Biochemist: The target is an MPN domain-containing protein from Chloroflexota: MSEIDNAFRNIVHKKIIYTVIMKIIIPRLIISKLIEHSLIEDPKECCGYLMGKENEVESIFNCKNIHESPVKRYSVDPLDQISAEKYADENKLDVIAIYHSHTLSQAYPSPTDVSNAVESGWTQPIYVLISLVEKTRPIIRAFNISEDKSVEEVIIEHDGEAYISPTENS

The starting binder is a nanobody: QVQLVETGGGLVQPGGSLKLSCAASGSTFNIDLMGWYRQAPGKQRELVATMYTDGSTYSEDSVKGRFTISRDNAKNTVYLQMNSLKPEDTAVYYCNAWVGGPPPIQYWGQGTQVTVSS

Structure prediction before any mutation:
Amino acid sequence: MSEIDNAFRNIVHKKIIYTVIMKIIIPRLIISKLIEHSLIEDPKECCGYLMGKENEVESIFNCKNIHESPVKRYSVDPLDQISAEKYADENKLDVIAIYHSHTLSQAYPSPTDVSNAVESGWTQPIYVLISLVEKTRPIIRAFNISEDKSVEEVIIEHDGEAYISPTENS
Amino acid sequence: QVQLVETGGGLVQPGGSLKLSCAASGSTFNIDLMGWYRQAPGKQRELVATMYTDGSTYSEDSVKGRFTISRDNAKNTVYLQMNSLKPEDTAVYYCNAWVGGPPPIQYWGQGTQVTVSS
């Protein structure tokens, strides 16, 4: 077994996922990078990883979508996966989530997304989706996908204020 | 499942040429990328060249201009034409395929020995 194979397996198996994660913390700057990546690649789906510790995201790793039909499907470029593994190892980070965008549909896992997660055995990470159905109003949602193909939404929290009251005097 | 079989290795003099072949069989319709890695004694396995399904390629700087990857889609076979071979090219050459995603699954061949010596 090559060193590259072991490194790739480690990034997949080192995900720190609580039994059922009900929330993921994504800093606003990383949320902005998710949106940027999705819009730059539009009308093609973007993809990549969110990395951090436990349920707190610290960085984003953009990947190239090499799927033959990239408007409706995605496949992560294996060269980018190799680079993502090196990045995670060097920074002592775990992959918390995998993300991709839906350019023409809602922010919800498609039947294909669910099937791929279950059949590959990759149900530990959180699945983050960005919908570009409305290009100036991207919608970001997060989900757990279980081995029985059930989908449960995960709350996304950010590092900003939880609520900003409407201005009454302006 | 995907099985990969390499052929074409052997002993060759410096400056010579070899052509490696890697035939894929099994569930090959999902292969996203096929290519070649090599591992010299005492060294880590390194990427040599790879080809995407759209025909685009990537090669390491050390082999650019000397090695060419090509594909016969009808046979699910990739080739590595190795020209101007040097003693430092001596290694076991492994075929590799990436299937599906996410995450992509890797498949490896058994490897074929290439030895460049006078």

Where do they meet?

Structural biologist: The structures and binding effects are all computed, not measured, and may be mistaken. Numbering is sequential, without an antibody scheme. The nanobody's Leu33, Tyr52 and Trp98 gather around target Asp77 and a helix bearing Pro78, Leu79, Gln81 and Ile82. Its CDR3 prolines, 102 to 104, reach target Tyr74, Trp122 and Gln81.

Biochemist: If we swap in Y52R, does the binder hold onto the target any differently?

Structural biologist: Yes, it is predicted to hold on better. Tyr52, in CDR2, rests against target Ile66 and hydrogen-bonds to Asp77. Arginine instead forms a salt bridge with Asp77 and meets Leu79 as the pose shifts. The charge pairing probably outweighs having target Lys64 nearby. This design becomes the template for further substitutions.

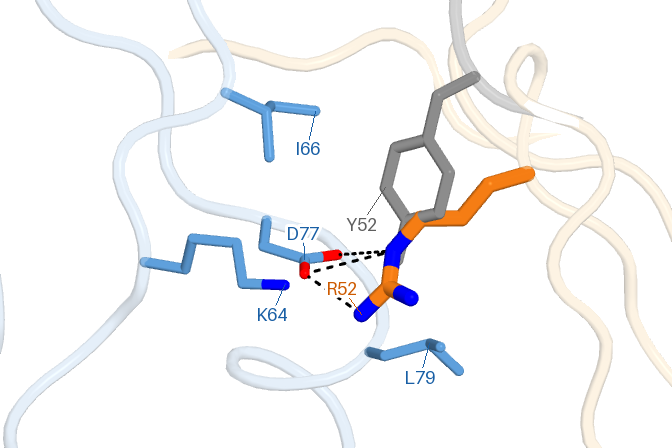
Y52R beside target Lys64, Ile66, Asp77 and Leu79, with the old side chain gray, the new one orange and target residues blue. Throughout, dashed lines are the polar contacts of just the one model drawn; the text counts only contacts that most of the models share.

Biochemist: Would you expect P104T to destabilise the complex?

Structural biologist: Yes, it is likely much destabilised. Binder Pro104 nestles against target Val76, Pro78 and Gln81, whereas threonine yields no reliable pose. Its branched side chain may fit this loop poorly, but there are no contacts to check that against. Proline stays.

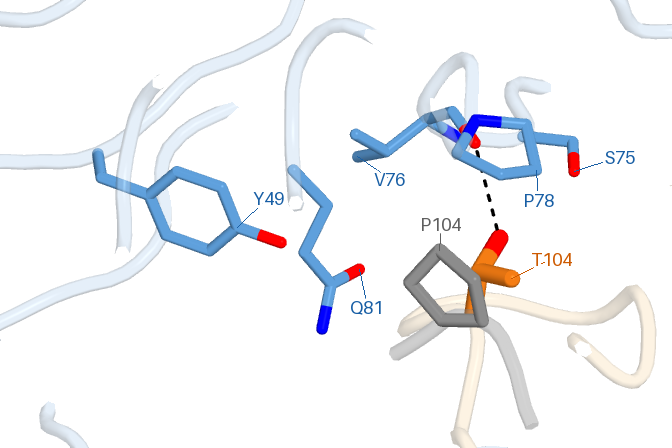
P104T near target Val76, Pro78 and Gln81.

Biochemist: Is the interaction likely to be reinforced by W98F?

Structural biologist: Yes, likely reinforced. Either ring at this CDR3 position lies against target Pro78, Gln81 and Ile82. The smaller one may let the nanobody settle differently: binder Ile105 now reaches target Ser120, and binder Gln106 hydrogen-bonds to target Glu85. Phe98 joins the template.

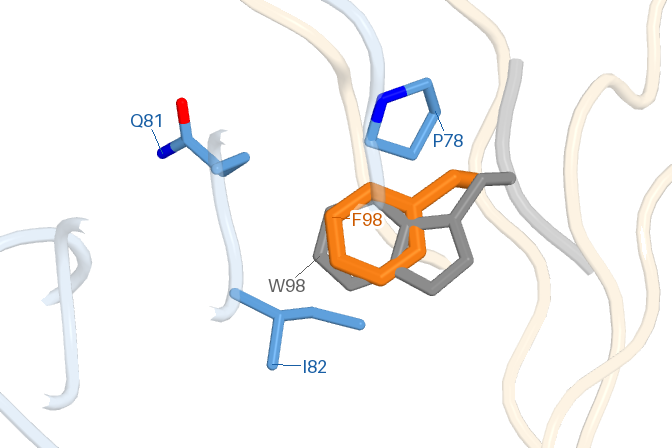
W98F beside target Pro78, Gln81 and Ile82.

Biochemist: Does swapping in R52Y, V99K, P102G and P104S together change the hold?

Structural biologist: Yes, the predicted hold weakens. Binder Gly102 makes backbone hydrogen bonds with target Tyr74 and Val76, and binder Ser104 bonds to Val76 and Gln81, while Lys99 finds no steady partner. However, Tyr52 trades the Asp77 salt bridge for a hydrogen bond, and the link to target Glu85 disappears. Those losses may dominate, though no substitution is isolated. None is kept.

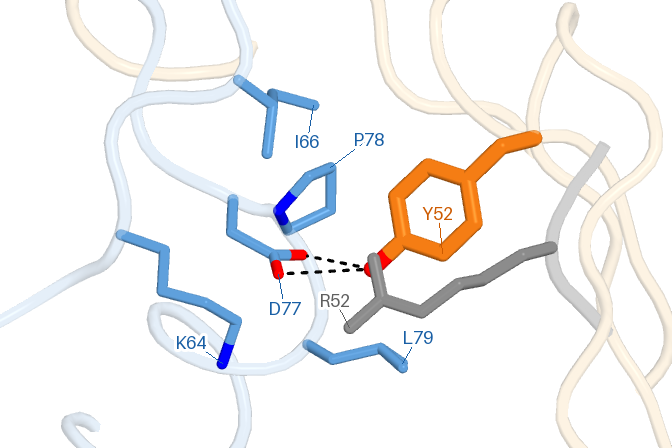
R52Y near target Ile66, Asp77 and Leu79.

Biochemist: Would P103R destabilise the complex?

Structural biologist: Yes, severely, by the prediction. Binder Pro103 sits against target Trp122, and with arginine the nanobody cannot be placed convincingly. A compact ring presumably suits that aromatic surface better than a long, charged chain. The template keeps Pro103.

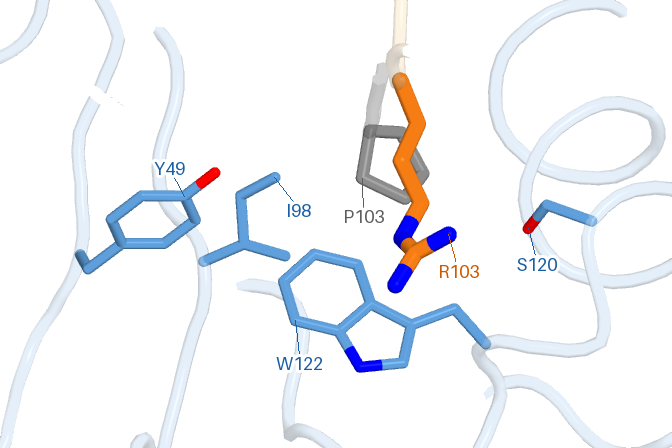
P103R near target Tyr49, Ile98, Ser120 and Trp122.

Biochemist: Is G101V likely to reinforce the interaction?

Structural biologist: No, it likely undermines it. Binder Gly101 grazes target Ser75 and Val76, and valine merely brushes target Ser120. Branching close to the backbone may constrain CDR3 without adding useful contact, so the template retains glycine.

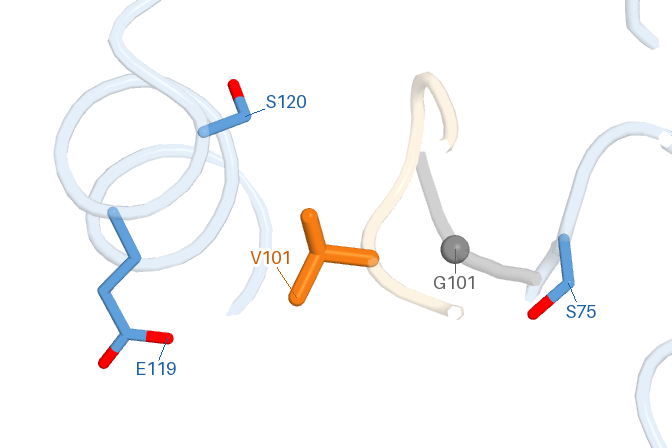
G101V near target Ser75, Glu119 and Ser120.

Biochemist: With F98G, G100R, G101A and P102N, does the binder hold on differently?

Structural biologist: Yes, it is expected to lose much of its hold. Arg100 reaches target Ile66, Ala101 skims target Ser75, and Asn102 hydrogen-bonds to the backbone of target Tyr74. But Gly98 gives up the ring's contacts with the helix, and the shifted pose puts binder Asp32 near the similarly charged target Asp77. Losing the ring is a plausible cause, though the effects are entangled. The template stands.

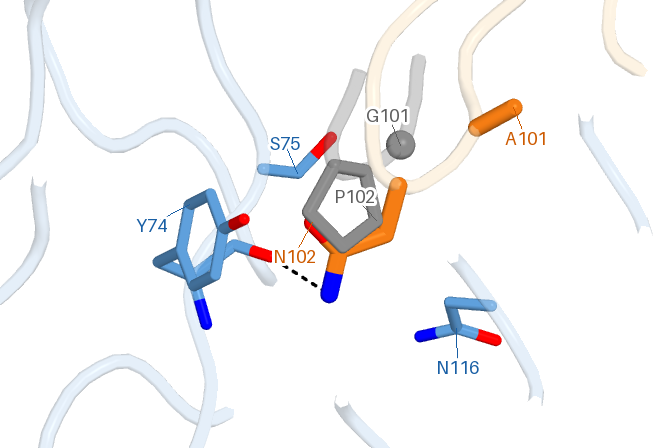
P102N and G101A near target Tyr74, Ser75 and Asn116.

Biochemist: Would you expect D32W to make the complex less stable?

Structural biologist: Yes, likely far less stable. Asp32, in CDR1, lies against target Pro78. Tryptophan gives no trustworthy pose, perhaps because it is too bulky for that spot, and is not carried forward.

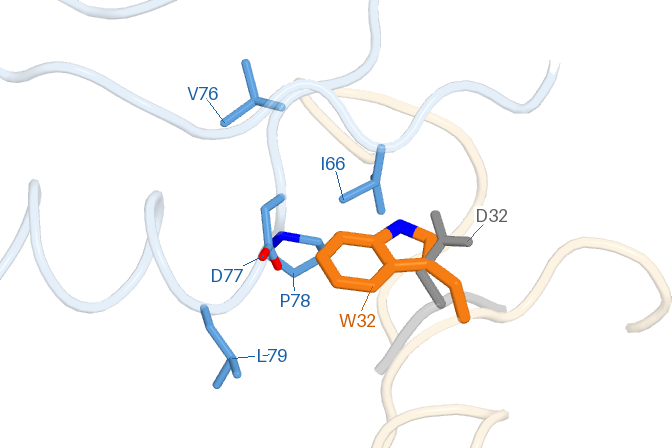
D32W laid onto the template's pose, near target Ile66, Asp77 and Pro78.

Biochemist: Is the interaction likely to be reinforced by G100E, G101Y, P102G and P104S?

Structural biologist: Yes, likely reinforced. Where the glycines offered little, Glu100 meets target Ser75 and Tyr101 spreads across target Asn116, Glu119 and Ser120. Gly102 pairs backbone to backbone with target Val76, while Ser104 hydrogen-bonds to Val76's backbone and, through its own backbone, to target Gln81. Replacing proline frees an amide hydrogen, which may help the loop bond along this stretch. Still, P102G and P104S also appear in an earlier, weaker design, so context matters. All four enter the template.

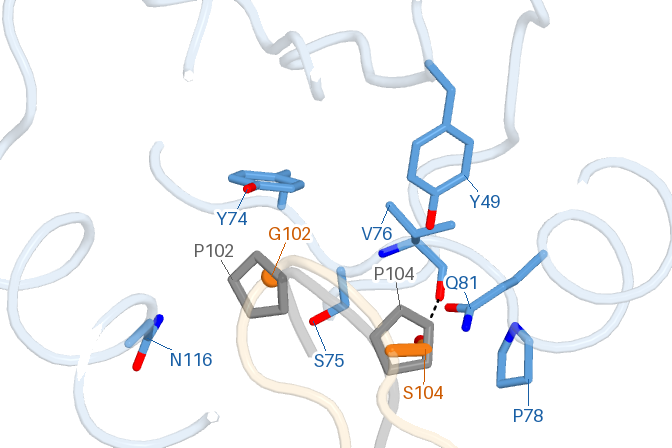
P104S and P102G near target Tyr74, Val76, Pro78 and Gln81.

Biochemist: If we swap in I105R, is the hold any different?

Structural biologist: Yes, the modelled hold improves. Binder Ile105 touches target Ser120 and Trp122. Arginine keeps Ser120 and hydrogen-bonds to the backbone of Glu119, suggesting that a long donor suits this helix end. Binder Ser104 also gains a backbone bond to Trp122, and Gln106 recovers the bond to target Glu85 that the previous design lost. Arg105 is kept.

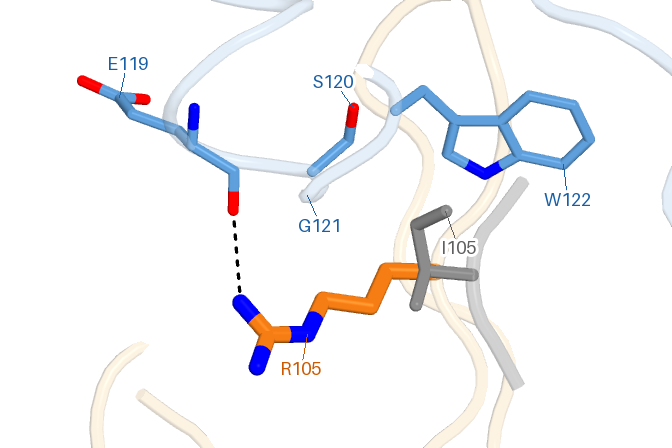
I105R beside target Glu119, Ser120 and Trp122.

Biochemist: Would you expect D32P to destabilise the complex?

Structural biologist: Yes, it is likely destabilised. Proline makes fuller contact with target Ile66 and Pro78, which Asp32 now only skims, and CDR3 exchanges some hydrogen bonds for others. The contacts don't explain the decline; proline may strain CDR1's backbone. The template is unchanged.

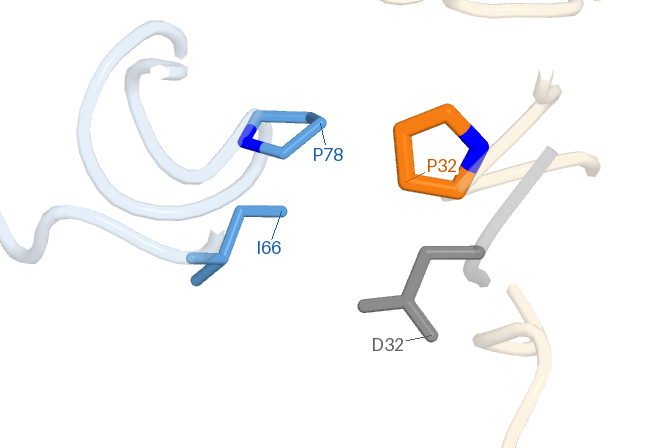
D32P beside target Ile66 and Pro78.

Biochemist: Are E100M, Y101K, G102P and S104P likely to reinforce the interaction?

Structural biologist: No, they likely undermine it badly, and no dependable pose emerges. They remove Tyr101's ring and the donors at binder positions 102 and 104, which bond to target Val76 and Trp122. Earlier templates tolerate both prolines, though, so those cannot simply take the blame. None is adopted.

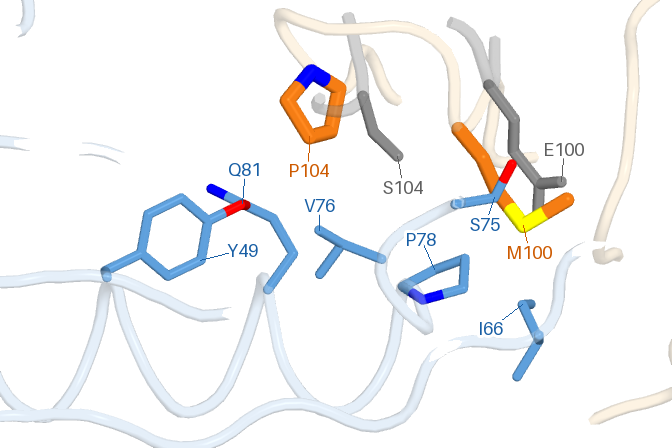
E100M and S104P near target Ile66, Ser75, Val76 and Gln81.

Biochemist: Does the binder hold on any differently with D32I?

Structural biologist: Yes, it is predicted to hold on better. Isoleucine turns aspartate's glancing touch on target Pro78 into nonpolar packing. The changes elsewhere match those with D32P, so the advantage probably lies locally, in a moderately sized hydrophobic residue without proline's backbone restriction. Ile32 joins the template.

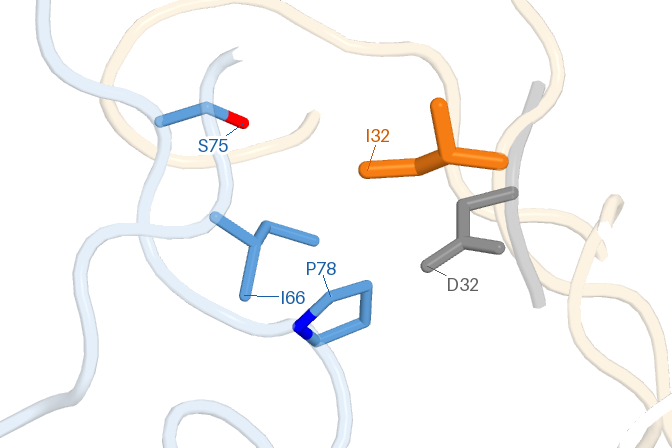
D32I near target Ile66, Ser75 and Pro78.

Biochemist: Would L33A, F98Y, Y101A and R105T destabilise the complex?

Structural biologist: Yes, likely by a wide margin. Ala33 loses target Leu79, Tyr98 loses target Gln81, Ala101 only grazes target Asn116 and Ser120, and Thr105 lacks the bond to target Glu119. Thinner contact on both helices probably adds up, though the shares can't be separated. The template stays.

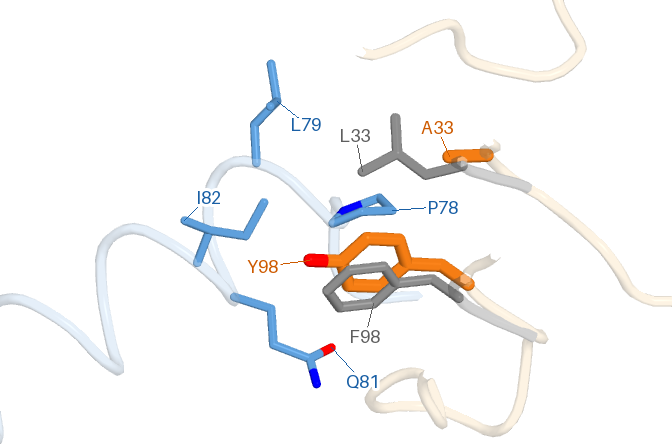
F98Y and L33A beside target Pro78, Leu79, Gln81 and Ile82.

Biochemist: Is the interaction likely to be reinforced by V99E?

Structural biologist: No, likely left about as is. Neither residue at binder position 99 touches the target consistently. Binder Tyr101 gains a backbone hydrogen bond to target Ser75 without evident benefit, and Val99 remains.

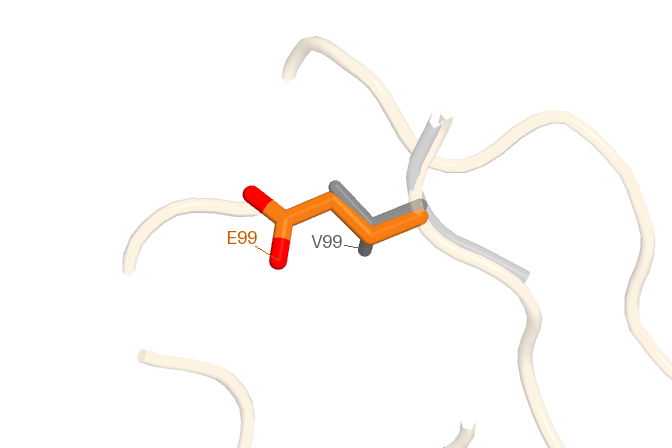
V99E, with no target residue close enough to be drawn.

Biochemist: Which design comes out best overall?

Structural biologist: The one carrying D32I, Y52R, W98F, G100E, G101Y, P102G, P104S and I105R. It has a confidently modelled interface and is predicted to bind far better than the starting nanobody.

Its sequence is: QVQLVETGGGLVQPGGSLKLSCAASGSTFNIILMGWYRQAPGKQRELVATMRTDGSTYSEDSVKGRFTISRDNAKNTVYLQMNSLKPEDTAVYYCNAFVEYGPSRQYWGQGTQVTVSS

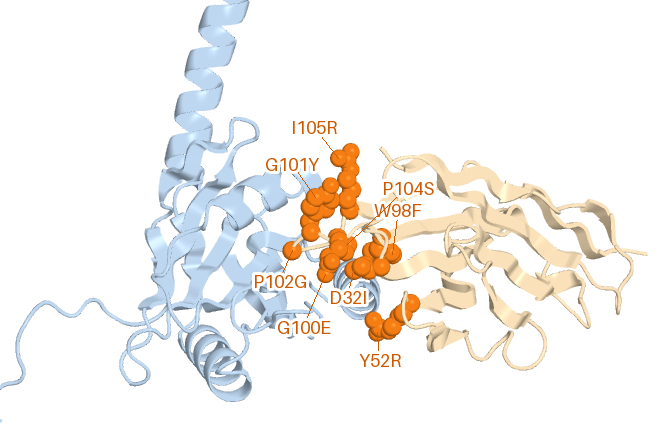
The final complex, with the target pale blue, the binder pale orange and side chains that differ from the start as orange spheres.

Biochemist: So what does this target want from a binder?

Structural biologist: The predictions favor nonpolar cover for the target helix around Pro78, supplied by binder Ile32, Leu33 and Phe98, with Arg52 pairing with target Asp77. In CDR3, they favor Pro103 against target Trp122 and a long donor, Arg105, reaching the backbone of target Glu119. Binder Glu100, Tyr101, Gly102 and Ser104 are supported only as a set, which lays an aromatic ring on the target's Asn116 helix and small, hydrogen-bonding residues beside its Val76 and Gln81.

They disfavor tryptophan or proline at binder position 32, arginine at 103 and, at least in the proline-rich loop, the branched Val101 or Thr104. Combinations that strip the ring from 98 or 101 also fare poorly, while position 99 appears to accept valine or glutamate about equally.